Side-chain swaps in an antibody Fv directed at a GAF domain-containing protein

The target, a GAF domain-containing protein from Actinomycetes: MTSSSEDSGAVEALLRTLIARGFRFLHPRDASGELLAVVGVRAHHNVVDVVWLHGEDAAHAVRMPADEANVLDPHTVLWRTRGAAHGVLDDLVSLDDHVPGVTAHQVGAATGCWVPVRPGRSRWLAATA

The starting antibody Fv: VH: QVQLQESGPGLVKPSETLSLTCTVSGFSISSYGLHWVRQAPGKGLEWLGVIRSGGYTYYNTPFTSRLTISVDTSKNQFSLKLSSVTAADTAVYYCARHRDGALEHWGQGTLVTVSS VL: EIVLTQSPDFQSVTPKEKVTITCRASQSEVSMRHWYQQKPDQSPKLLIKHVKELQSGIPSRFSGSGSGTDFTLTINSLEAEDAATYYCQQYFDQIWTFGQGTKLEIK

Structure prediction before any mutation:
């Protein structure tokens, strides 16, 4: 994988770009209190984007309709990528904000989404433009 | 205006290294995934690989031992090196830029013939 | 390994007919799927993104559809300028895959 200072700066730049676009990064935990992953979430337009960062070699991201009940376990997936963290983050940065035809009459513009952060506890994240 | 242009030798001897450069304009080279795709005469498109932000590369499986893609941001160029070529590597080589997993902009292509 | 198989490989067609080209993925993973047109001695040109998003400047006689392992390109009322080779393409998990191509000729 990468280990140079330039490579570390590239991942950081991708994260800064995603945060500037409205991603919020959270640390949801399971029932035993163990960290599940570092999770980035952005509700925008009529979708929710989620990225799971399990480690530098293990990440994945999903786009889903904004009406998903559990954004960490969606029933409907509109777009997906996986691989090393830098590739997954780069895919997210290069993804258009709209995917035509994916949010028919079931889903209006997102106002936000609830993100489970612990068993029985969720955090509201407001939608971004 | 987005433009990509391939350049390099049109003839390469067997066992040598094929080396091509793509010069880009109209966009920041570091902000996009940049691809090489080839097409043998009378055949279909074959994806070779991509260089992404931060210099991370992904290669099609048959080429992982022979292919190197690199970028020179100061020259707005990225390059392909394919080692140990044979006649099977004779093809038109295209550079391209992607968005949303689609190759939206393509160079005009350059024919490389591998022949003694 | 993901393989995209197009059908047919070749078709000779009469102007104004409807043409359907099918692309089948060897796996049914959720992925990005696109179509390209390549005229003789030209670079490929993106026609359709995301199964059905027609790109700017592409005539409305082109359309796409599909679900699961299959997606299709349809040309309603074929015109002579549509003689070309058509490729489907899939992006999944950092790998770009092209179908083998479908060549259309006009009678």
């Amino acid at each position: 994988m990468t280990s140079s200072s330039e490579d570390s700066g590239a991942v950081e730049a991708l994260l800064r770009t995603l945060i500037a676009r409205g991603f919020r990064f959270l640390h949801p935990r399971d029932a035993s209190g163990e960290l599940l992953a570092v999770v980035g979430v952005r509700a925008h337009h009529n979708v929710v984007d989620v990225v799971w960062l399990h480690g530098e070699d293990a990440a994945h991201a999903v786009r889903m309709p904004a009406d998903e009940a559990n954004v960490l376990d969606p029933h409907t997936v509109l777009w997906r990528t996986r691989g090393a963290a830098h590739g997954v983050l780069d895919d997210l940065v290069s993804l258009d904000d709209h995917v035509p035809g994916v949010t028919a009459h079931q889903v209006g513009a997102a106002t936000g989404c609830w993100v489970p952060v612990r068993p029985g506890r969720s955090r509201w994240l407001a939608a971004t433009a | 205006q987005v433009q990509l242009q391939e350049s390099g030798p049109g003839l390469v001897k067997p066992s040598e290294t094929l080396s091509l450069t793509c010069t880009v304009s109209g966009f920041s080279i570091s902000s996009y995934g940049l691809h090489w795709v080839r097409q043998a005469p009378g055949k279909g498109l074959e994806w070779l690989g991509v260089i992404r932000s931060g210099g991370y590369t992904y290669y099609n499986t048959p080429f992982t031992s022979r292919l190197t893609i690199s970028v020179d941001t100061s020259k707005n160029q990225f390059s392909l090196k394919l080692s140990s070529v044979t006649a099977a590597d004779t093809a038109v080589y295209y550079c391209a830029r992607h968005r949303d997993g689609a190759l939206e902009h393509w160079g005009q292509g350059t024919l490389v013939t591998v022949s003694s | 390994e993901i393989v995209l198989t197009q059908s047919p490989d070749f078709q000779s067609v009469t102007p104004k007919e409807k043409v359907t080209i099918t692309c089948r993925a060897s796996q049914s993973e959720v992925s990005m799927r696109h179509w390209y047109q390549q005229k003789p001695d030209q670079s490929p040109k993106l026609l359709i993104k995301h199964v059905k998003e027609l790109q700017s400047g592409i005539p409305s006689r082109f359309s796409g559809s599909g679900s699961g392992t299959d997606f299709t390109l349809t040309i309603n009322s074929l015109e002579a300028e549509d003689a070309a080779t058509y490729y489907c393409q899939q992006y999944f998990d950092q790998i770009w895959t092209f179908g083998q191509g479908t060549k259309l000729e006009i009678k």

Binder residues carry H: for the heavy chain or L: for the light chain, and target residues have no prefix. Numbering runs sequentially along each chain. Every structure and binding effect described here is computed, not measured.

The site is largely acidic. A target helix presents His86, Asp90 and Asp91, and the following loop carries Leu95, Asp96 and Pro100. Nearby lie a second helix, with Asp7, Ala10, Ala13 and Leu14, and a strand spanning Leu78 to Arg82. Each candidate is built on the best design so far, and its swaps are kept only if it improves on that design.

The H:S53N and L:Q94E form of the binder is predicted to grip the target far less tightly. Originally, H:Ser53 hydrogen-bonds to Asp90 through its backbone, and L:Gln94 bonds to Asp91. The candidate has no reliable pose. A glutamate beside Asp91 may be repelled, but the two swaps cannot be judged separately.

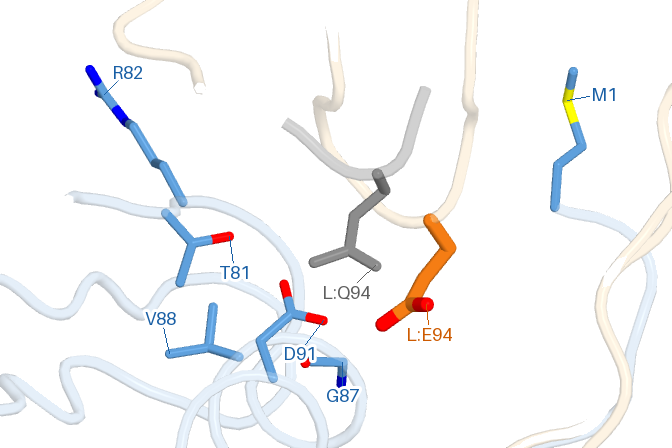
L:Q94E near Gly87 and Asp91, with the old side chain gray, the new one orange and target residues blue. Only one of the repeated predictions is pictured each time, with dashes for its possible hydrogen bonds; the text follows the consensus of the predictions, so the two can differ.

In the prediction, H:R52Y with L:Q94D seems to hurt binding badly. H:Arg52 forms salt bridges with Asp90 and Asp91, which tyrosine cannot do, and L:Asp94 would bring another negative charge toward Asp91. The new contacts are uncertain, so charge mismatch is only an inference.

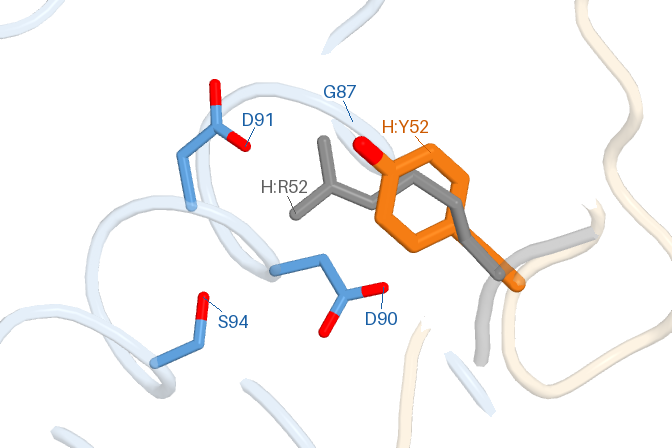
H:R52Y laid onto the earlier design's pose, beside Asp90, Asp91 and Ser94.

Swapped into the starting design, L:V30M and L:Y91D severely impair predicted binding. L:Val30 only grazes the strand, whereas L:Tyr91 rests against Asp91 and hydrogen-bonds to it. No dependable pose emerges. Setting one aspartate against another is the likelier problem, though the methionine may contribute.

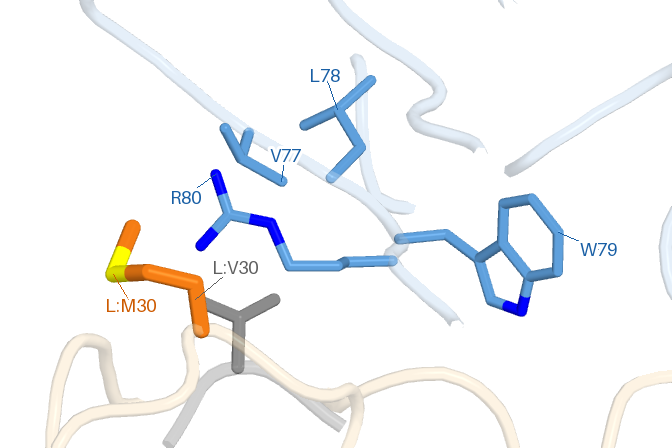
L:V30M beside Val77, Leu78, Trp79 and Arg80.

The candidate carrying L:M32D and L:R33L underperforms the starting design in computed binding. L:Met32 lies against Trp79, a surface poorly suited to a short, charged aspartate. L:Arg33 has no steady target contact, so any effect there may be indirect. Where the new side chains sit is unresolved.

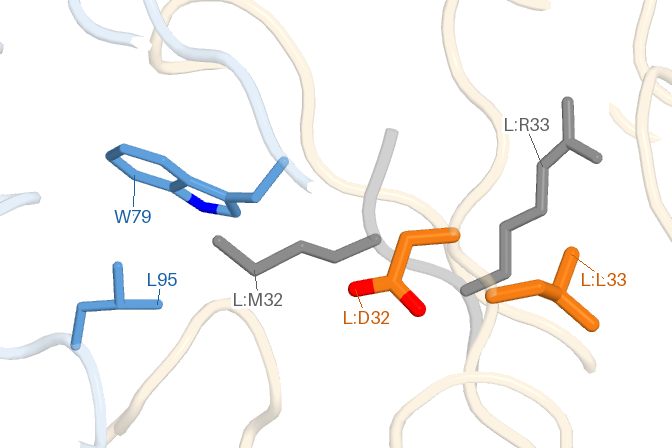
L:M32D and L:R33L laid onto the earlier design's pose, near Trp79 and Leu95.

When H:Y56Q and H:Y58N are modeled, the complex is greatly destabilized. H:Tyr56 leans on Asp7 and His86, and H:Tyr58 hydrogen-bonds to His86. Removing both rings may leave that histidine poorly supported, but there is no trustworthy structure to confirm it.

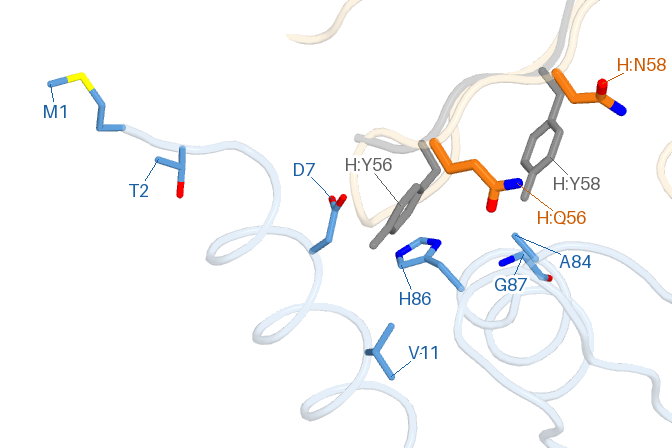
H:Y56Q and H:Y58N around Asp7 and His86.

With H:R52Y and L:Q94W, the binder is expected to hold the target much more loosely. Both original residues engage Asp91, and the arginine also pairs with Asp90. The candidate cannot be placed with confidence; two bulky, neutral rings plausibly serve these carboxylates poorly.

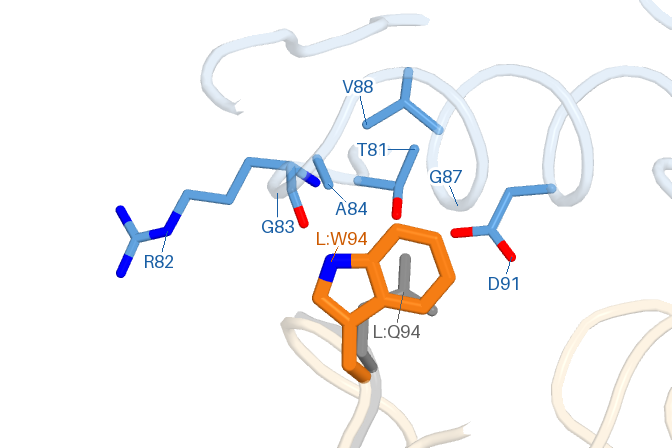
L:Q94W laid onto the earlier design's pose, near Arg82, Gly87 and Asp91.

On its own, L:Q94N seems to hurt modeled binding severely. Asparagine keeps the amide of L:Gln94 but is one methylene shorter. Although the resulting pose is uncertain, so large a loss suggests that the hydrogen bond to Asp91 depends on reach.

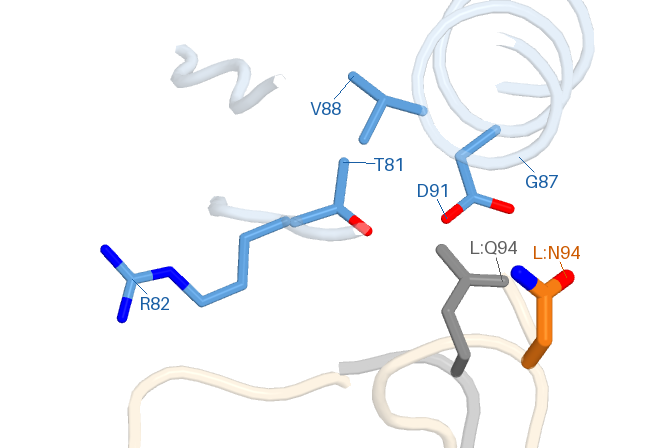
L:Q94N near Gly87, Val88 and Asp91.

Introduced together, H:R52Y and L:E53T sharply impair computed binding. The first swap removes the charge facing Asp90 and Asp91, and the second shortens a side chain that touches Pro100. No clear pose results, and either loss could matter. The starting design remains the best design so far.

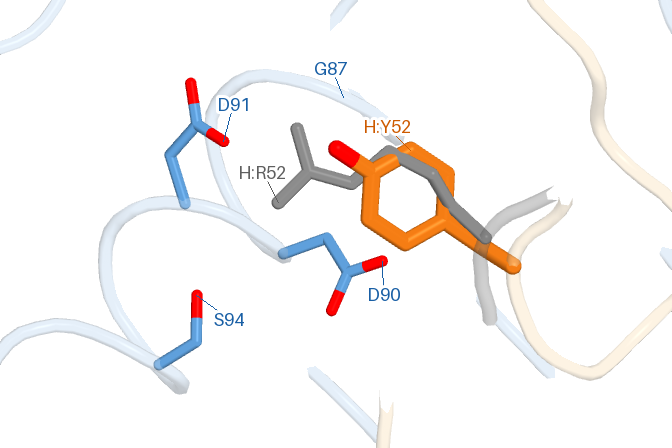
H:R52Y laid onto the earlier design's pose, with Gly87, Asp90 and Asp91.

The binder carrying H:G54Y and H:Y56Q far outperforms the starting design in predicted binding. Where H:Gly54 scarcely reaches Ala10, H:Tyr54 covers Ala10, Ala13 and Leu14. H:Gln56 keeps contact with His86 and hydrogen-bonds to Asp7. Elsewhere, L:Glu29 gains a salt bridge with Arg82, while H:Arg52 and L:Ser31 bond to the backbones of Asp90 and Arg80, respectively. Burial of the nonpolar helix face is a plausible cause, though the swaps are not tested apart here. Both are carried forward.

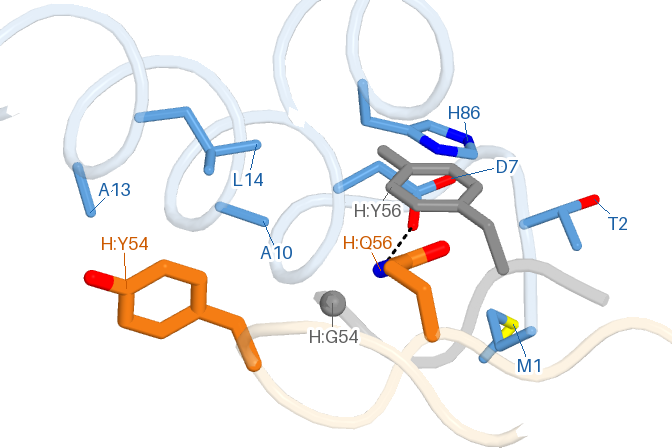
H:G54Y and H:Y56Q with Asp7, Ala10, Ala13, Leu14 and His86.

Modeling L:Y91R with L:Q94Y strongly destabilizes the complex. Both original residues hydrogen-bond to Asp91, and L:Gln94 also touches Gly87 and bonds to its backbone. The new arrangement is undetermined. Arginine might seem a natural partner for aspartate, so the result suggests that fit matters here as well as charge.

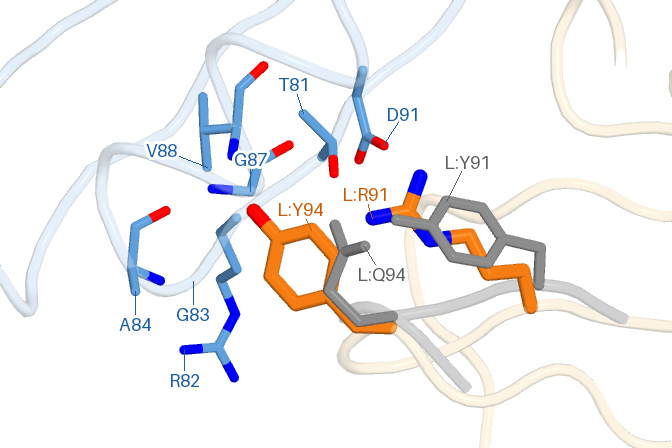
L:Y91R and L:Q94Y laid onto the earlier design's pose, around Gly87 and Asp91.

The H:R52Y and H:D100S form has a far weaker predicted grip. Besides losing the arginine's salt bridges, it gives up H:Asp100, which lies against Leu95 and Asp96 and bonds to the backbones of Ser94 and Asp96. Serine would relieve the like-charge encounter with Asp96, but this paired swap, which yields no reliable pose, cannot show whether that helps.

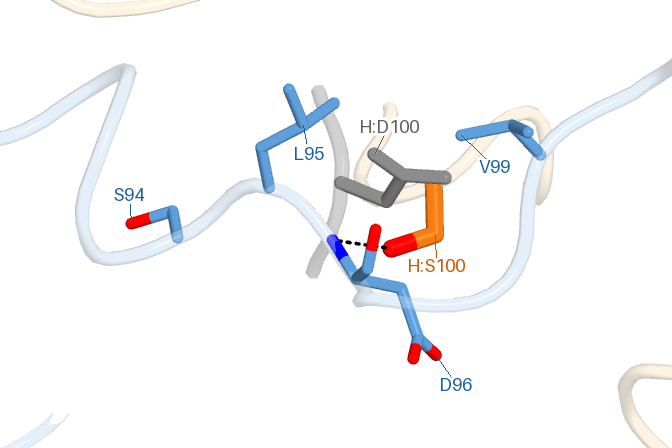
H:D100S beside Ser94, Leu95 and Asp96.

By computation, H:R52K alone appears to hurt binding greatly. H:Arg52 bridges two aspartates and bonds to the Asp90 backbone, while the lysine's contacts are unresolved. Since the charge is retained, the site probably needs arginine's broad guanidinium group, with its several hydrogen-bond donors. That also fits the losses in every candidate with tyrosine here.

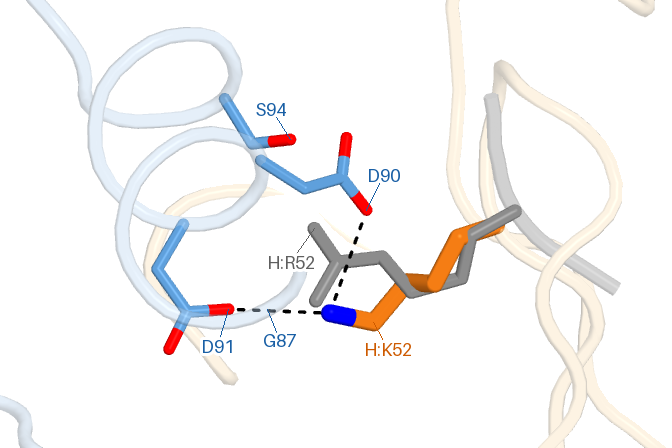
H:R52K beside Asp90, Asp91 and Ser94.

Swapped into the best design so far, H:S53I boosts predicted binding. Serine's hydrogen bonds to Asp90 disappear, and isoleucine only brushes Asp90 and Val93. H:Tyr54 gains a bond to Thr17, and H:Gln56 gains one to His86 along with contact with Ala10, but H:Arg52 loses its Asp90 salt bridge. These mixed changes do not clearly explain the gain. The swap is kept.

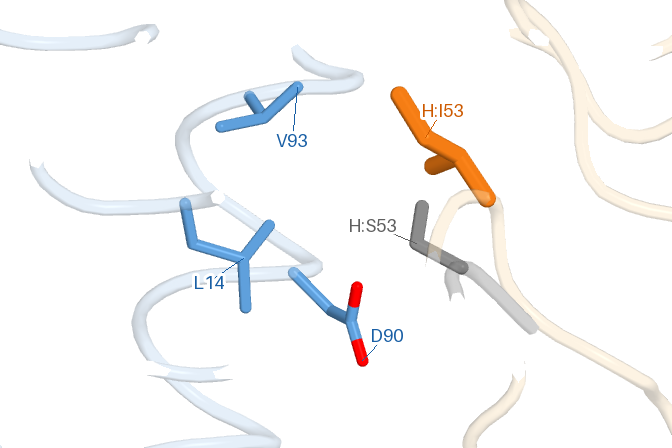
H:S53I near Leu14, Asp90 and Val93.

The candidate bearing H:I53R and L:Q94S falls short of the best design so far in modeled binding. H:Arg53 forms a salt bridge with Asp90 and bonds to Ser94, but L:Ser94 loses glutamine's bonds to Gly87 and Asp91. The pose shifts: H:Arg52 regains its Asp90 salt bridge while losing hydrogen bonds to Ser94 and the Asp90 backbone, and H:Tyr54 loses its bond to Thr17. The new contacts apparently fail to repay those lost.

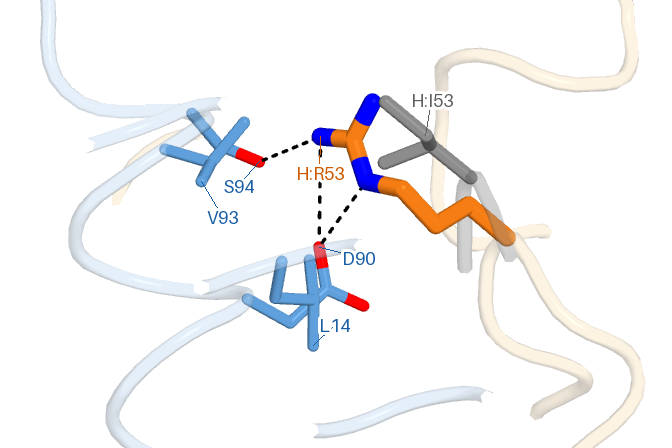
H:I53R near Asp90, Val93 and Ser94.

When H:Y54I is modeled, the complex is destabilized. Isoleucine still meets Ala13 and Leu14 but gives up Ala10 and the bond to Thr17, and H:Gln56 loses its bond to Asp7. The light chain gains contacts at Leu78 and Thr81, seemingly too little to compensate. Tyrosine probably suits this patch because its ring spans more of the helix.

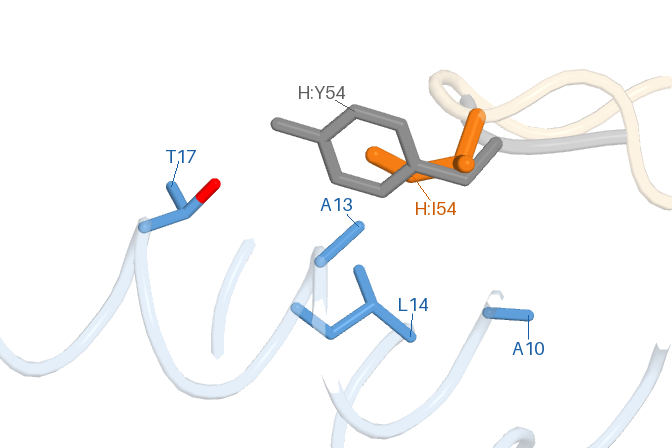
H:Y54I against Ala10, Ala13, Leu14 and Thr17.

The H:Q56Y and L:S31G form is predicted to grip the target more tightly. The restored H:Tyr56 bonds to Asp7 and rests on His86, without glutamine's Ala10 contact or His86 hydrogen bond. L:Gly31 loses serine's bond to the Arg80 backbone and only skims the strand. H:Ile53 now settles against Asp90 with a backbone hydrogen bond, H:Arg52 trades its bonds to Ser94 and the Asp90 backbone for the Asp90 salt bridge, and H:Tyr54 lets go of Thr17. Neither swap can be credited alone, and both are kept.

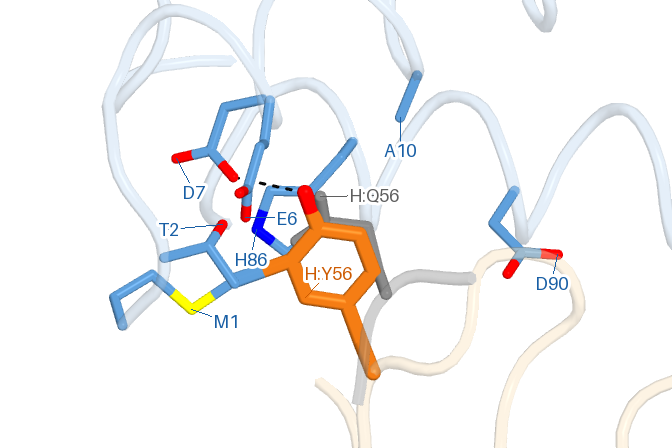
H:Q56Y near Asp7, Ala10 and His86.

This candidate is the best overall. It differs from the start by H:S53I, H:G54Y and L:S31G, has a confidently modeled interface, and is predicted to bind far better.

The final design: VH: QVQLQESGPGLVKPSETLSLTCTVSGFSISSYGLHWVRQAPGKGLEWLGVIRIYGYTYYNTPFTSRLTISVDTSKNQFSLKLSSVTAADTAVYYCARHRDGALEHWGQGTLVTVSS VL: EIVLTQSPDFQSVTPKEKVTITCRASQSEVGMRHWYQQKPDQSPKLLIKHVKELQSGIPSRFSGSGSGTDFTLTINSLEAEDAATYYCQQYFDQIWTFGQGTKLEIK

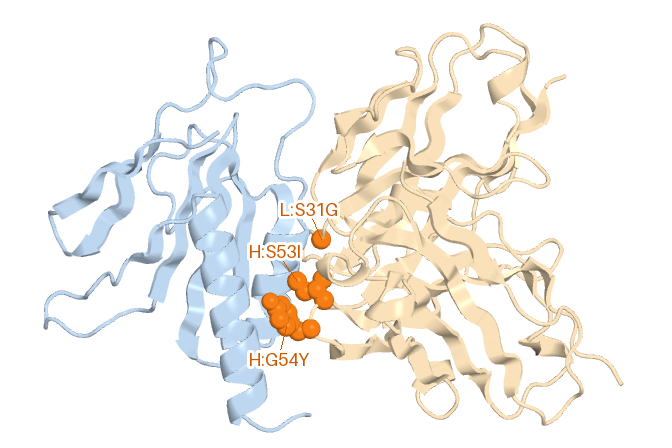
The whole final complex, with the target pale blue, the binder pale orange and side chains that differ from the start as orange spheres.

The predictions favor a binder that meets Asp90 and Asp91 with well-placed hydrogen-bond donors: H:Arg52, L:Gln94 and, on the evidence of paired swaps only, L:Tyr91. They also favor a broad ring, H:Tyr54, over Ala10, Ala13 and Leu14, with isoleucine preferred to serine at H:53. Tyrosine and glutamine both serve at H:56 against Asp7 and His86, and tyrosine combined with L:Gly31 does best. Around this core, the final model sets L:Met32 against Trp79 and Leu95, L:Lys49 against Asp96, and L:Glu29 and L:Asp93 against Arg82, though none of these is tested singly. The changes to avoid are acidic side chains facing Asp91 or Trp79, shorter or bulkier replacements for L:Gln94, and loss of H:Arg52, even to a lysine of the same charge.